# A nanobody against a DUF2325 domain-containing protein

The target is a DUF2325 domain-containing protein, possibly one domain of it: MSVVIIGGNDRMISEYKQICKEYQCKAKVFTQMPGNLKGQIGNPDLLVLFTSTVSHKMINSALKEASKKNLSIARCHSASSTALKSILSDHFIVS

The starting design is a 116-residue nanobody: QVQLVESGGGLVQPRGSLRLSCAASGFTSSILMMSWYRQAPGKEREMVSTIILDVGITNYSDSVKGRFTISRDNAKNTVYLHMNSLKPEDTAVYYCNAQYKPLRPWGQGTQVTVSS

The predicted pose of the binder on its target:
């Protein structure tokens, strides 16, 4: 399982990755606009947008790519570890 | 129960137009994104168009850009695919899909046939 996270706090990047690892997910985290958003997003199983910490331009660019690739998207105002855990629990059903 | 129901398919002549509808029911929370796919006999299902419902961001496959338009009516929980300048290669079953976490429900499909 792969997750791309757009936004969040620079100081939490390691924590975001560790949380994703606990849900058996590999994470890429972009707290700033990458130079090649299309290529850097790839085809993750989930795209997470922490909207409180990102520019409107980053949000719209990420949504455009997600729409183009029909990716699973989660948007959340809060960028806390609790918010990320809730997102991962909601989006990954253990059947 | 979550349901998507496509309608509006039919037989149409080349360069003709059709409007497909996808009516959503049984959704208790916001649908984030809706998509149209199509599948011709013996081929893989392919994406046609997507729309992110709350912001209206749309995307189209290269094969339909400029000819097809996706739109929404949030009051009716319905998404439309306006198809113009239809070609025989557009012949397929057209499916609606929704992102409704964690589920990605599909409609049953509506047949579009463009006569040759």
């Amino acid at each position: 399982m792969s997750v791309v996270i757009i936004g969040g706090n620079d100081r939490m990047i390691s924590e975001y990755k560790q949380i994703c690892k606990e849900y058996q997910c590999k994470a890429k985290v972009f707290t700033q606009m990458p130079g090649n958003l299309k290529g850097q997003i790839g085809n993750p199983d989930l795209l997470v947008l922490f909207t409180s910490t990102v520019s409107h331009k980053m949000i719209n660019s990420a949504l455009k790519e997600a729409s183009k690739k029909n990716l699973s998207i989660a948007r959340c105002h809060s960028a806390s570890s609790t918010a990320l855990k809730s997102i991962l629990s909601d989006h990954f059903i253990v059947s | 129960q979550v349901q998507l129901v496509e309608s509006g398919g039919g037989l149409v002549q080349p360069r003709g137009s059709l409007r497909l509808s996808c009516a959503a029911s049984g959704f208790t929370s916001s649908i984030l994104m809706m998509s149209w796919y199509r599948q011709a006999p013996g081929k893989e299902r392919e994406m046609v168009s997507t729309i992110i419902l709350d912001v209206g961001i749309t995307n189209y496959s290269d094969s339909v850009k400029g000819r097809f338009t996706i739109s929404r009516d949030n009051a009716k929980n319905t998404v439309y695919l306006h198809m113009n300048s239809l070609k025989p290669e557009d012949t397929a079953v057209y499916y609606c899909n929704a992102q409704y976490k964690p589920l990605r429900p599909w409609g049953q499909g509506t047949q579009v046939t463009v006569s040759s």

Its CDR2 lies along the target helix bearing L63, K64, S67 and K68, and also reaches target R75. CDR1 and CDR3 meet the target's N70–S72 loop and the strand residue I73, with CDR3 extending to target D90 and H91.

All structures and outcomes here come from computer prediction, with no binding measured. Numbering is sequential along each chain, and substitutions are always in the binder. Each design is built from and compared with the reference, the best design so far.

## CDR2 and CDR3

Binder I51 has no steady target contact, while R104 hydrogen-bonds to target N70 and S72. What does I51P/R104N do?

Result: It ranks far worse, and its placement is uncertain. Proline may distort the base of CDR2, or asparagine may be too short to replace arginine.

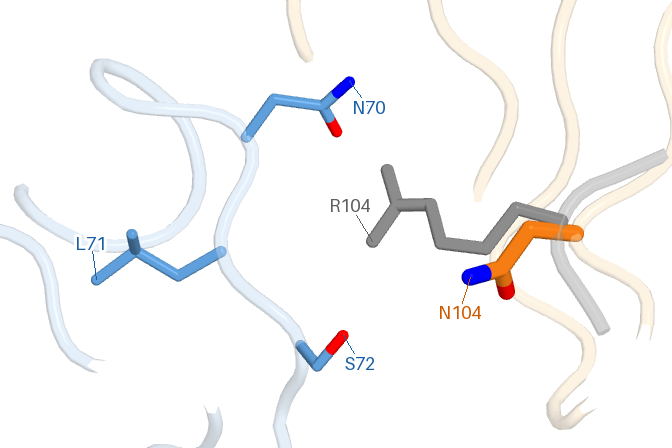
R104N laid onto the reference pose near target N70, L71 and S72, with the old side chain gray, the new one orange and target residues blue. The close-ups each come from a single predicted structure, whose polar contacts are dashed; some don't hold up in repeat predictions, and the text doesn't count them.

Binder D54 forms a salt bridge with target R75, and N59 lies against target K64, S67 and K68, hydrogen-bonding to K64's backbone and to S67. How does D54S/N59L fare?

Result: Predicted binding is far weaker, with no reliable pose. Serine lacks the charge and leucine the hydrogen-bonding groups, so either could be responsible.

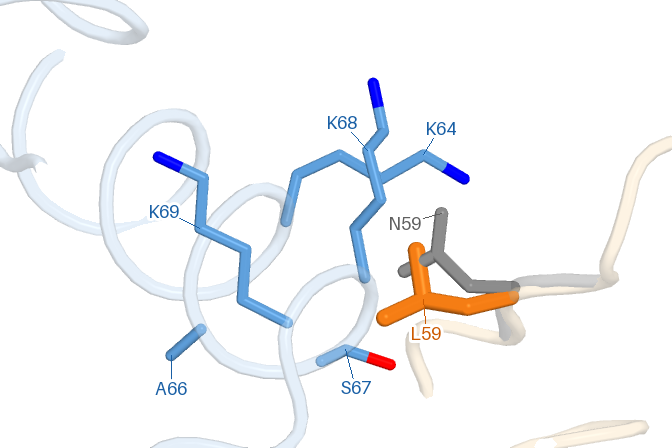
N59L laid onto the reference pose beside target K64, S67 and K68.

Binder Q99 hydrogen-bonds to the backbone of target L71 and I73, and P102 rests on target H91 and I93. What follows from Q99N/P102I?

Result: The predicted loss is large, and the pose is unresolved. The shorter asparagine may not reach the target backbone, though the second substitution could contribute.

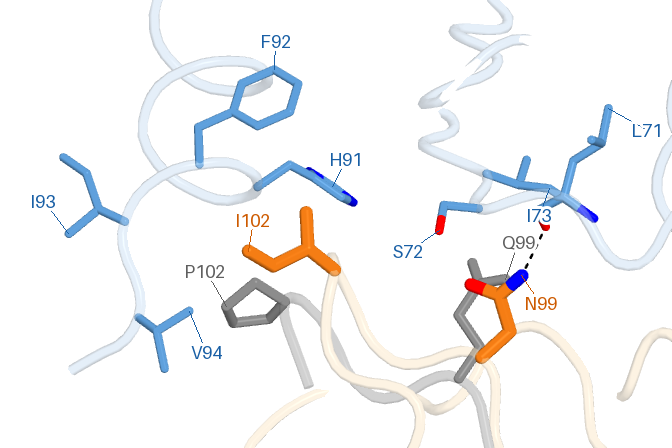
Q99N/P102I near target L71, I73, H91 and I93.

## CDR1 and the neighboring loops

Binder L32 sits against target I73, and P102 against target H91 and I93. How does L32V/P102I compare?

Result: Its rank is essentially unchanged, so the reference stays. V32 only grazes I73, and I102 keeps proline's partners. Binder K101 loses target D90 and H91, and R104 its hydrogen bond to target N70. Since isoleucine is tolerated here, Q99N is the likelier cause of the previous loss.

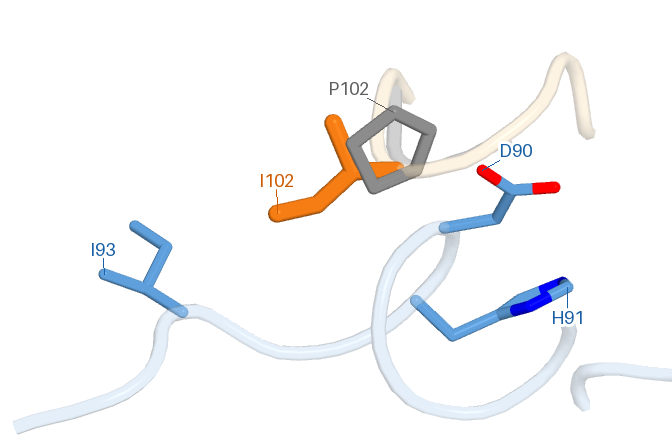
P102I beside target D90, H91 and I93.

Binder M33 contacts target S67 and N70, while K101 pairs with target D90 and touches H91. What about M33K/K101G?

Result: It ranks far worse and cannot be placed with confidence. Lysine may bring a charge into a poorly solvated spot, or glycine may loosen CDR3.

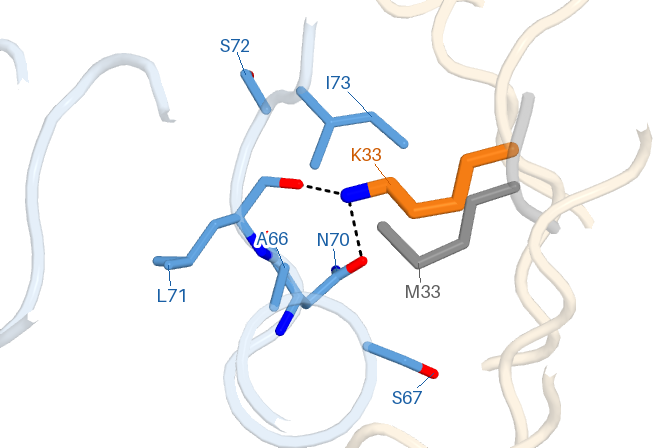
M33K near target S67, N70 and I73.

Binder L32 touches target I73, and N59 hydrogen-bonds to the target helix. What does L32K/N59I bring?

Result: It brings a predicted loss and an uncertain pose. Isoleucine cannot make asparagine's side-chain hydrogen bonds, and lysine may be repelled by target R75.

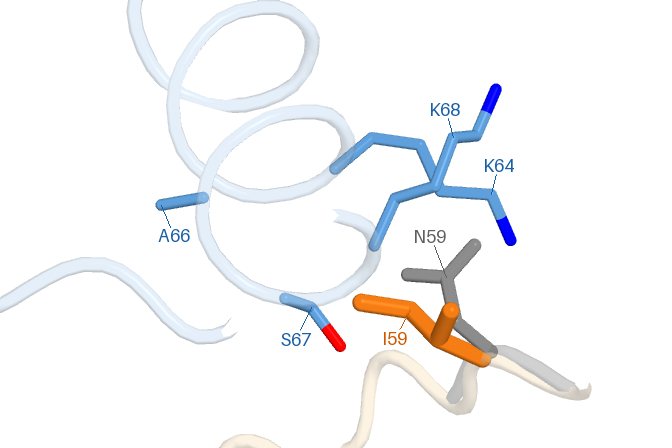
N59I laid onto the reference pose by target K64, S67 and K68.

Binder T50 hydrogen-bonds to target S67, and R104 to target N70 and S72. Where does T50M/R104K rank?

Result: It ranks far worse, without a dependable pose. Methionine may crowd S67 while removing a hydroxyl, and lysine keeps arginine's charge but offers fewer ways to hydrogen-bond.

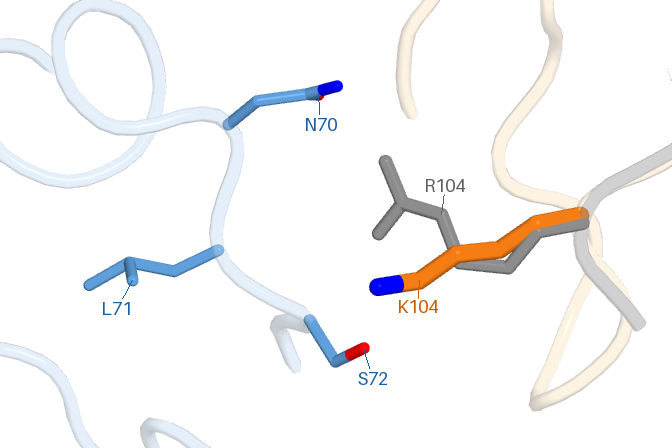
R104K laid onto the reference pose near target N70, L71 and S72.

Binder M33 lies against target S67 and N70. What happens with M33Y?

Result: Predicted binding is stronger, and this becomes the reference. Y33 keeps both partners, reaches target I73, and hydrogen-bonds to N70 and the backbone of target L71. Binder R104 also gains a bond to that backbone, although some CDR2 contacts with the helix drop out. The ring probably fills space while its hydroxyl satisfies the loop's polar groups.

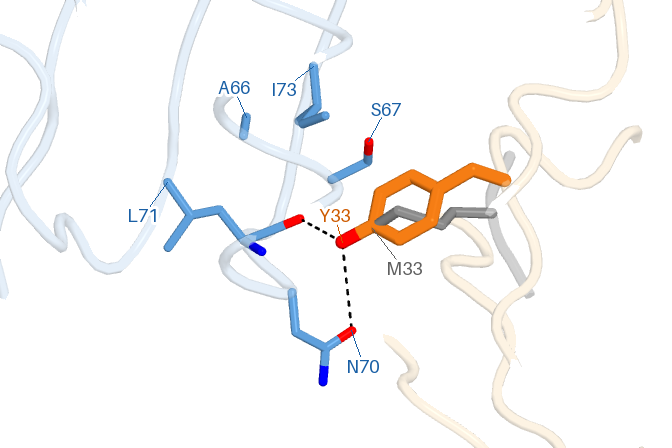
M33Y among target S67, N70, L71 and I73.

## The target helix and its surroundings

In this reference, binder I57 touches target N60 and K64. What is the effect of I57W?

Result: The design ranks worse. W57 hydrogen-bonds to N60 and lies against target L63 and K64, but binder Y33 loses its packing with target S67 and N70, and N59 its bond to the K64 backbone. The bulky ring may shift the binder at the expense of existing contacts.

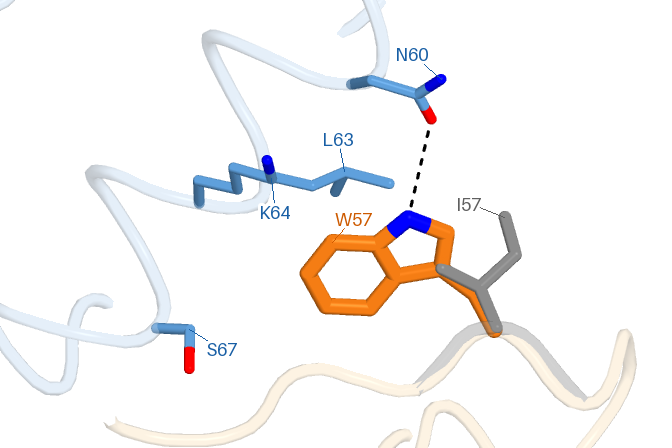
I57W near target N60, L63 and K64, with the earlier binder laid onto the new pose.

Binder Y33 contacts target S67, N70, L71 and I73, and R104 hydrogen-bonds to N70 and L71. How does Y33R/R104V do?

Result: A large predicted loss follows, with no settled pose. Arginine at 33 may share lysine's difficulty with burial, while valine at 104 has no polar group for the loop.

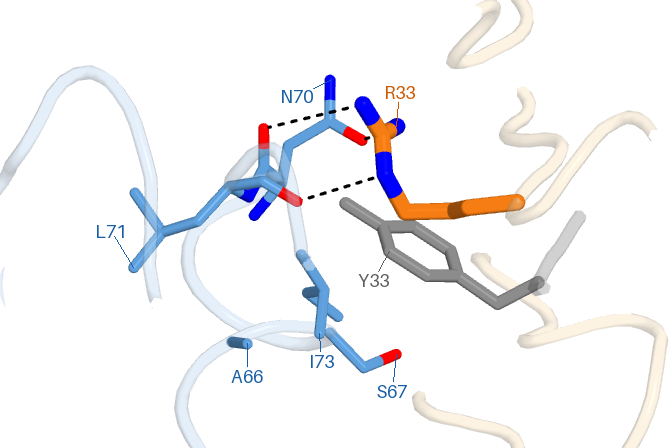
Y33R near target S67, N70, L71 and I73.

Binder K101 now only brushes target H91, while P102 rests on it. What comes of K101R/P102A?

Result: This is a predicted gain and the new reference. R101 and A102 contact H91 much as their predecessors do. Binder Q99 gains packing with target I73, while Y33 loses packing with target N70. These small shifts do not clearly explain the gain, and neither substitution can be credited alone.

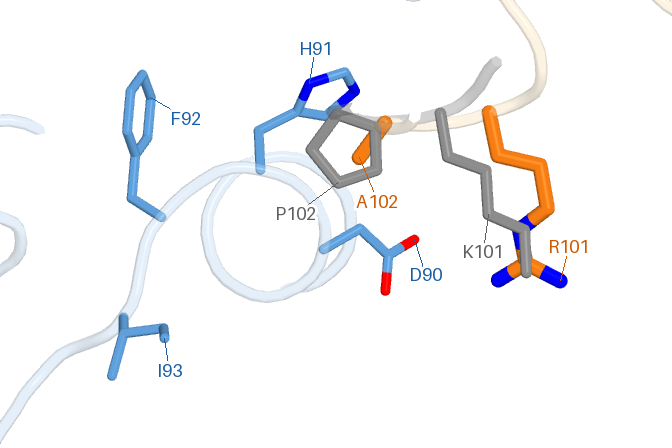
K101R/P102A near target D90, H91 and I93.

Binder L32 now contacts target I73 and R75, and N59 still hydrogen-bonds to target K64 and S67. How does L32S/N59D fare?

Result: Predicted binding is much weaker and the pose doubtful. Serine may be too small to reach the strand. Aspartate might seem suited to the nearby target lysines, but it cannot donate a hydrogen bond to a backbone carbonyl as asparagine can.

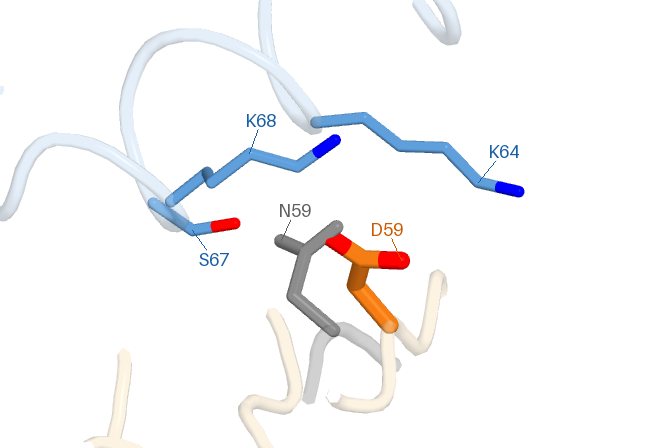
N59D beside target K64, S67 and K68.

## The target strand and flanking helices

Binder D54 pairs with target R75. What does D54L do?

Result: It ranks far worse, and no trustworthy pose emerges. This lone substitution suggests that the salt bridge is an anchor, consistent with the earlier loss involving D54S.

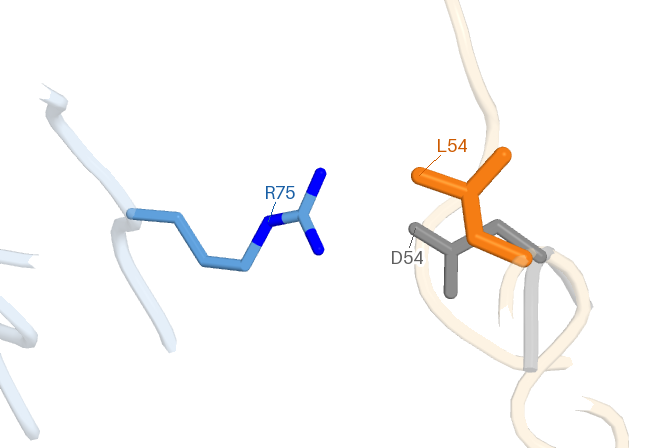
D54L next to target R75.

Binder Q99 contacts target S72 and I73, hydrogen-bonding to the I73 backbone, and A102 touches target H91. What about Q99N/A102I?

Result: The predicted loss is large. I102 contacts target D90, H91 and V94, but N99 only skims target L71, S72 and I73 and loses the hydrogen bond. Glutamine's extra length again seems important, although Q99N is not tested alone.

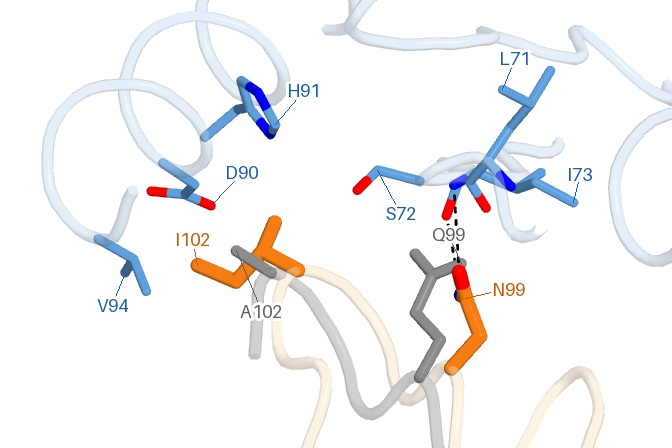
Q99N/A102I near target S72, I73, H91 and V94.

Binder L32 lies against target I73 and R75, and I52 against target L63. Where does L32Q/I52V rank?

Result: It ranks better and becomes the reference. Q32 hydrogen-bonds to R75, and V52 retains L63. Binder T58 and N59 gain hydrogen bonds to target K64, and Y33 regains packing with target N70. The amide may suit R75, or the smaller valine may let CDR2 settle; their contributions cannot be separated.

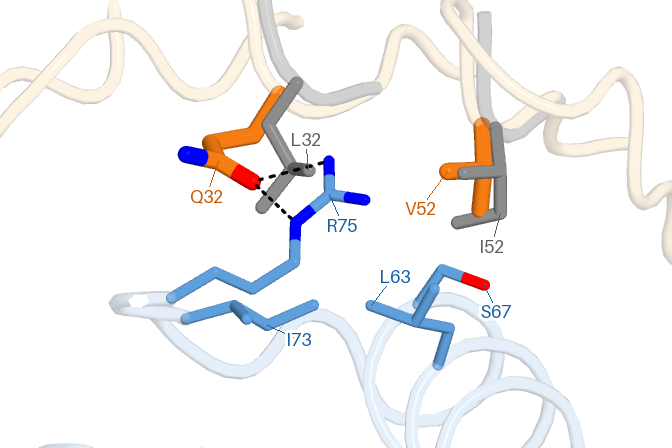
L32Q/I52V near target L63, I73 and R75.

Binder V55 makes only glancing contact with target L63. What follows from V55T?

Result: Predicted binding is weaker. T55 lightly touches target N60 and L63, and binder R104 gains a bond to the target L71 backbone. The contacts do not explain the loss, though a hydroxyl may be less welcome than a methyl beside leucine.

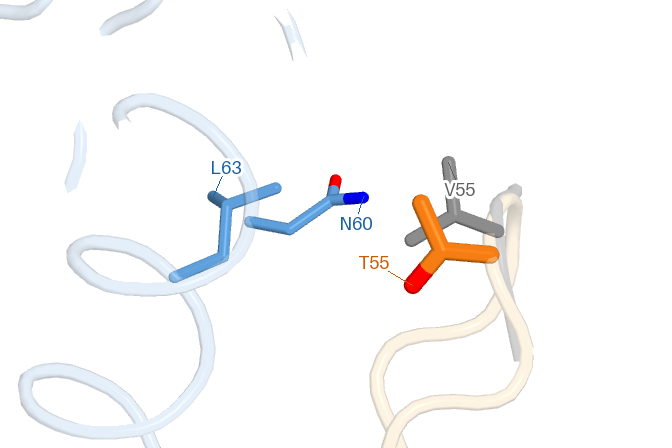
V55T beside target N60 and L63.

Binder A102 rests on target H91. What is the effect of A102G?

Result: The design ranks far worse. G102 hardly reaches H91, and binder T50 and Q99 lose packing with target S67 and I73, respectively, despite added hydrogen bonds from Y33 and R104. Proline, alanine and isoleucine can each supply a nonpolar contact here, whereas glycine cannot and probably makes CDR3 more flexible.

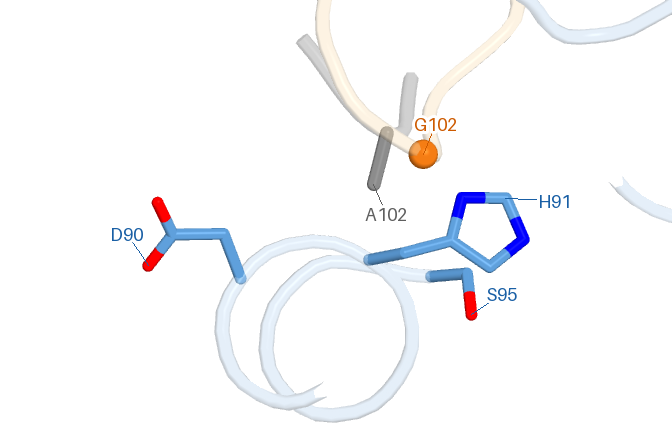
A102G near target D90 and H91.

## What the target wants from a binder

The best design carries L32Q/M33Y/I52V/K101R/P102A and ranks far better than the start, with a confidently predicted interface: QVQLVESGGGLVQPRGSLRLSCAASGFTSSIQYMSWYRQAPGKEREMVSTIVLDVGITNYSDSVKGRFTISRDNAKNTVYLHMNSLKPEDTAVYYCNAQYRALRPWGQGTQVTVSS

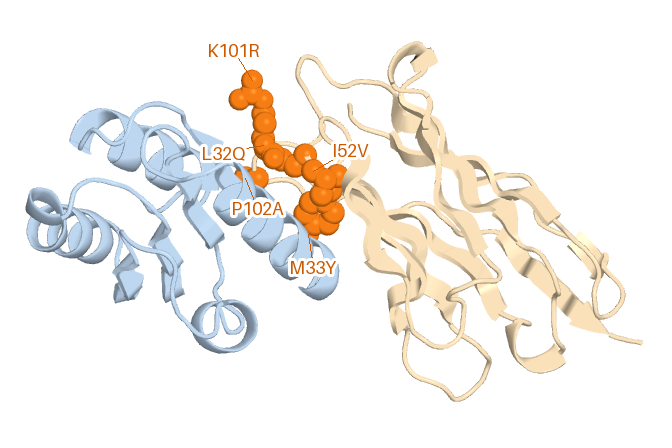
The final complex, with the target pale blue, the binder pale orange and side chains differing from the start shown as orange spheres.

The predictions favor three features most directly, each supported by a single substitution: tyrosine at binder position 33 against the target's N70 loop and I73, aspartate at 54 facing target R75, and a nonpolar side chain at 102, where alanine suffices, against target H91.

Paired substitutions give less certain support for keeping polar side chains of the right reach: binder T50 and N59 on the target helix, Q99 at the target I73 backbone, and R104 at target N70. Binder Q32 beside target R75 and V52 against target L63 are favored together, as are R101 and A102.

The predictions argue against leucine at binder position 54, threonine at 55, tryptophan at 57 and glycine at 102. More tentatively, they disfavor positive charge at 33, shortening Q99, and replacing N59 or R104, even with a close chemical relative.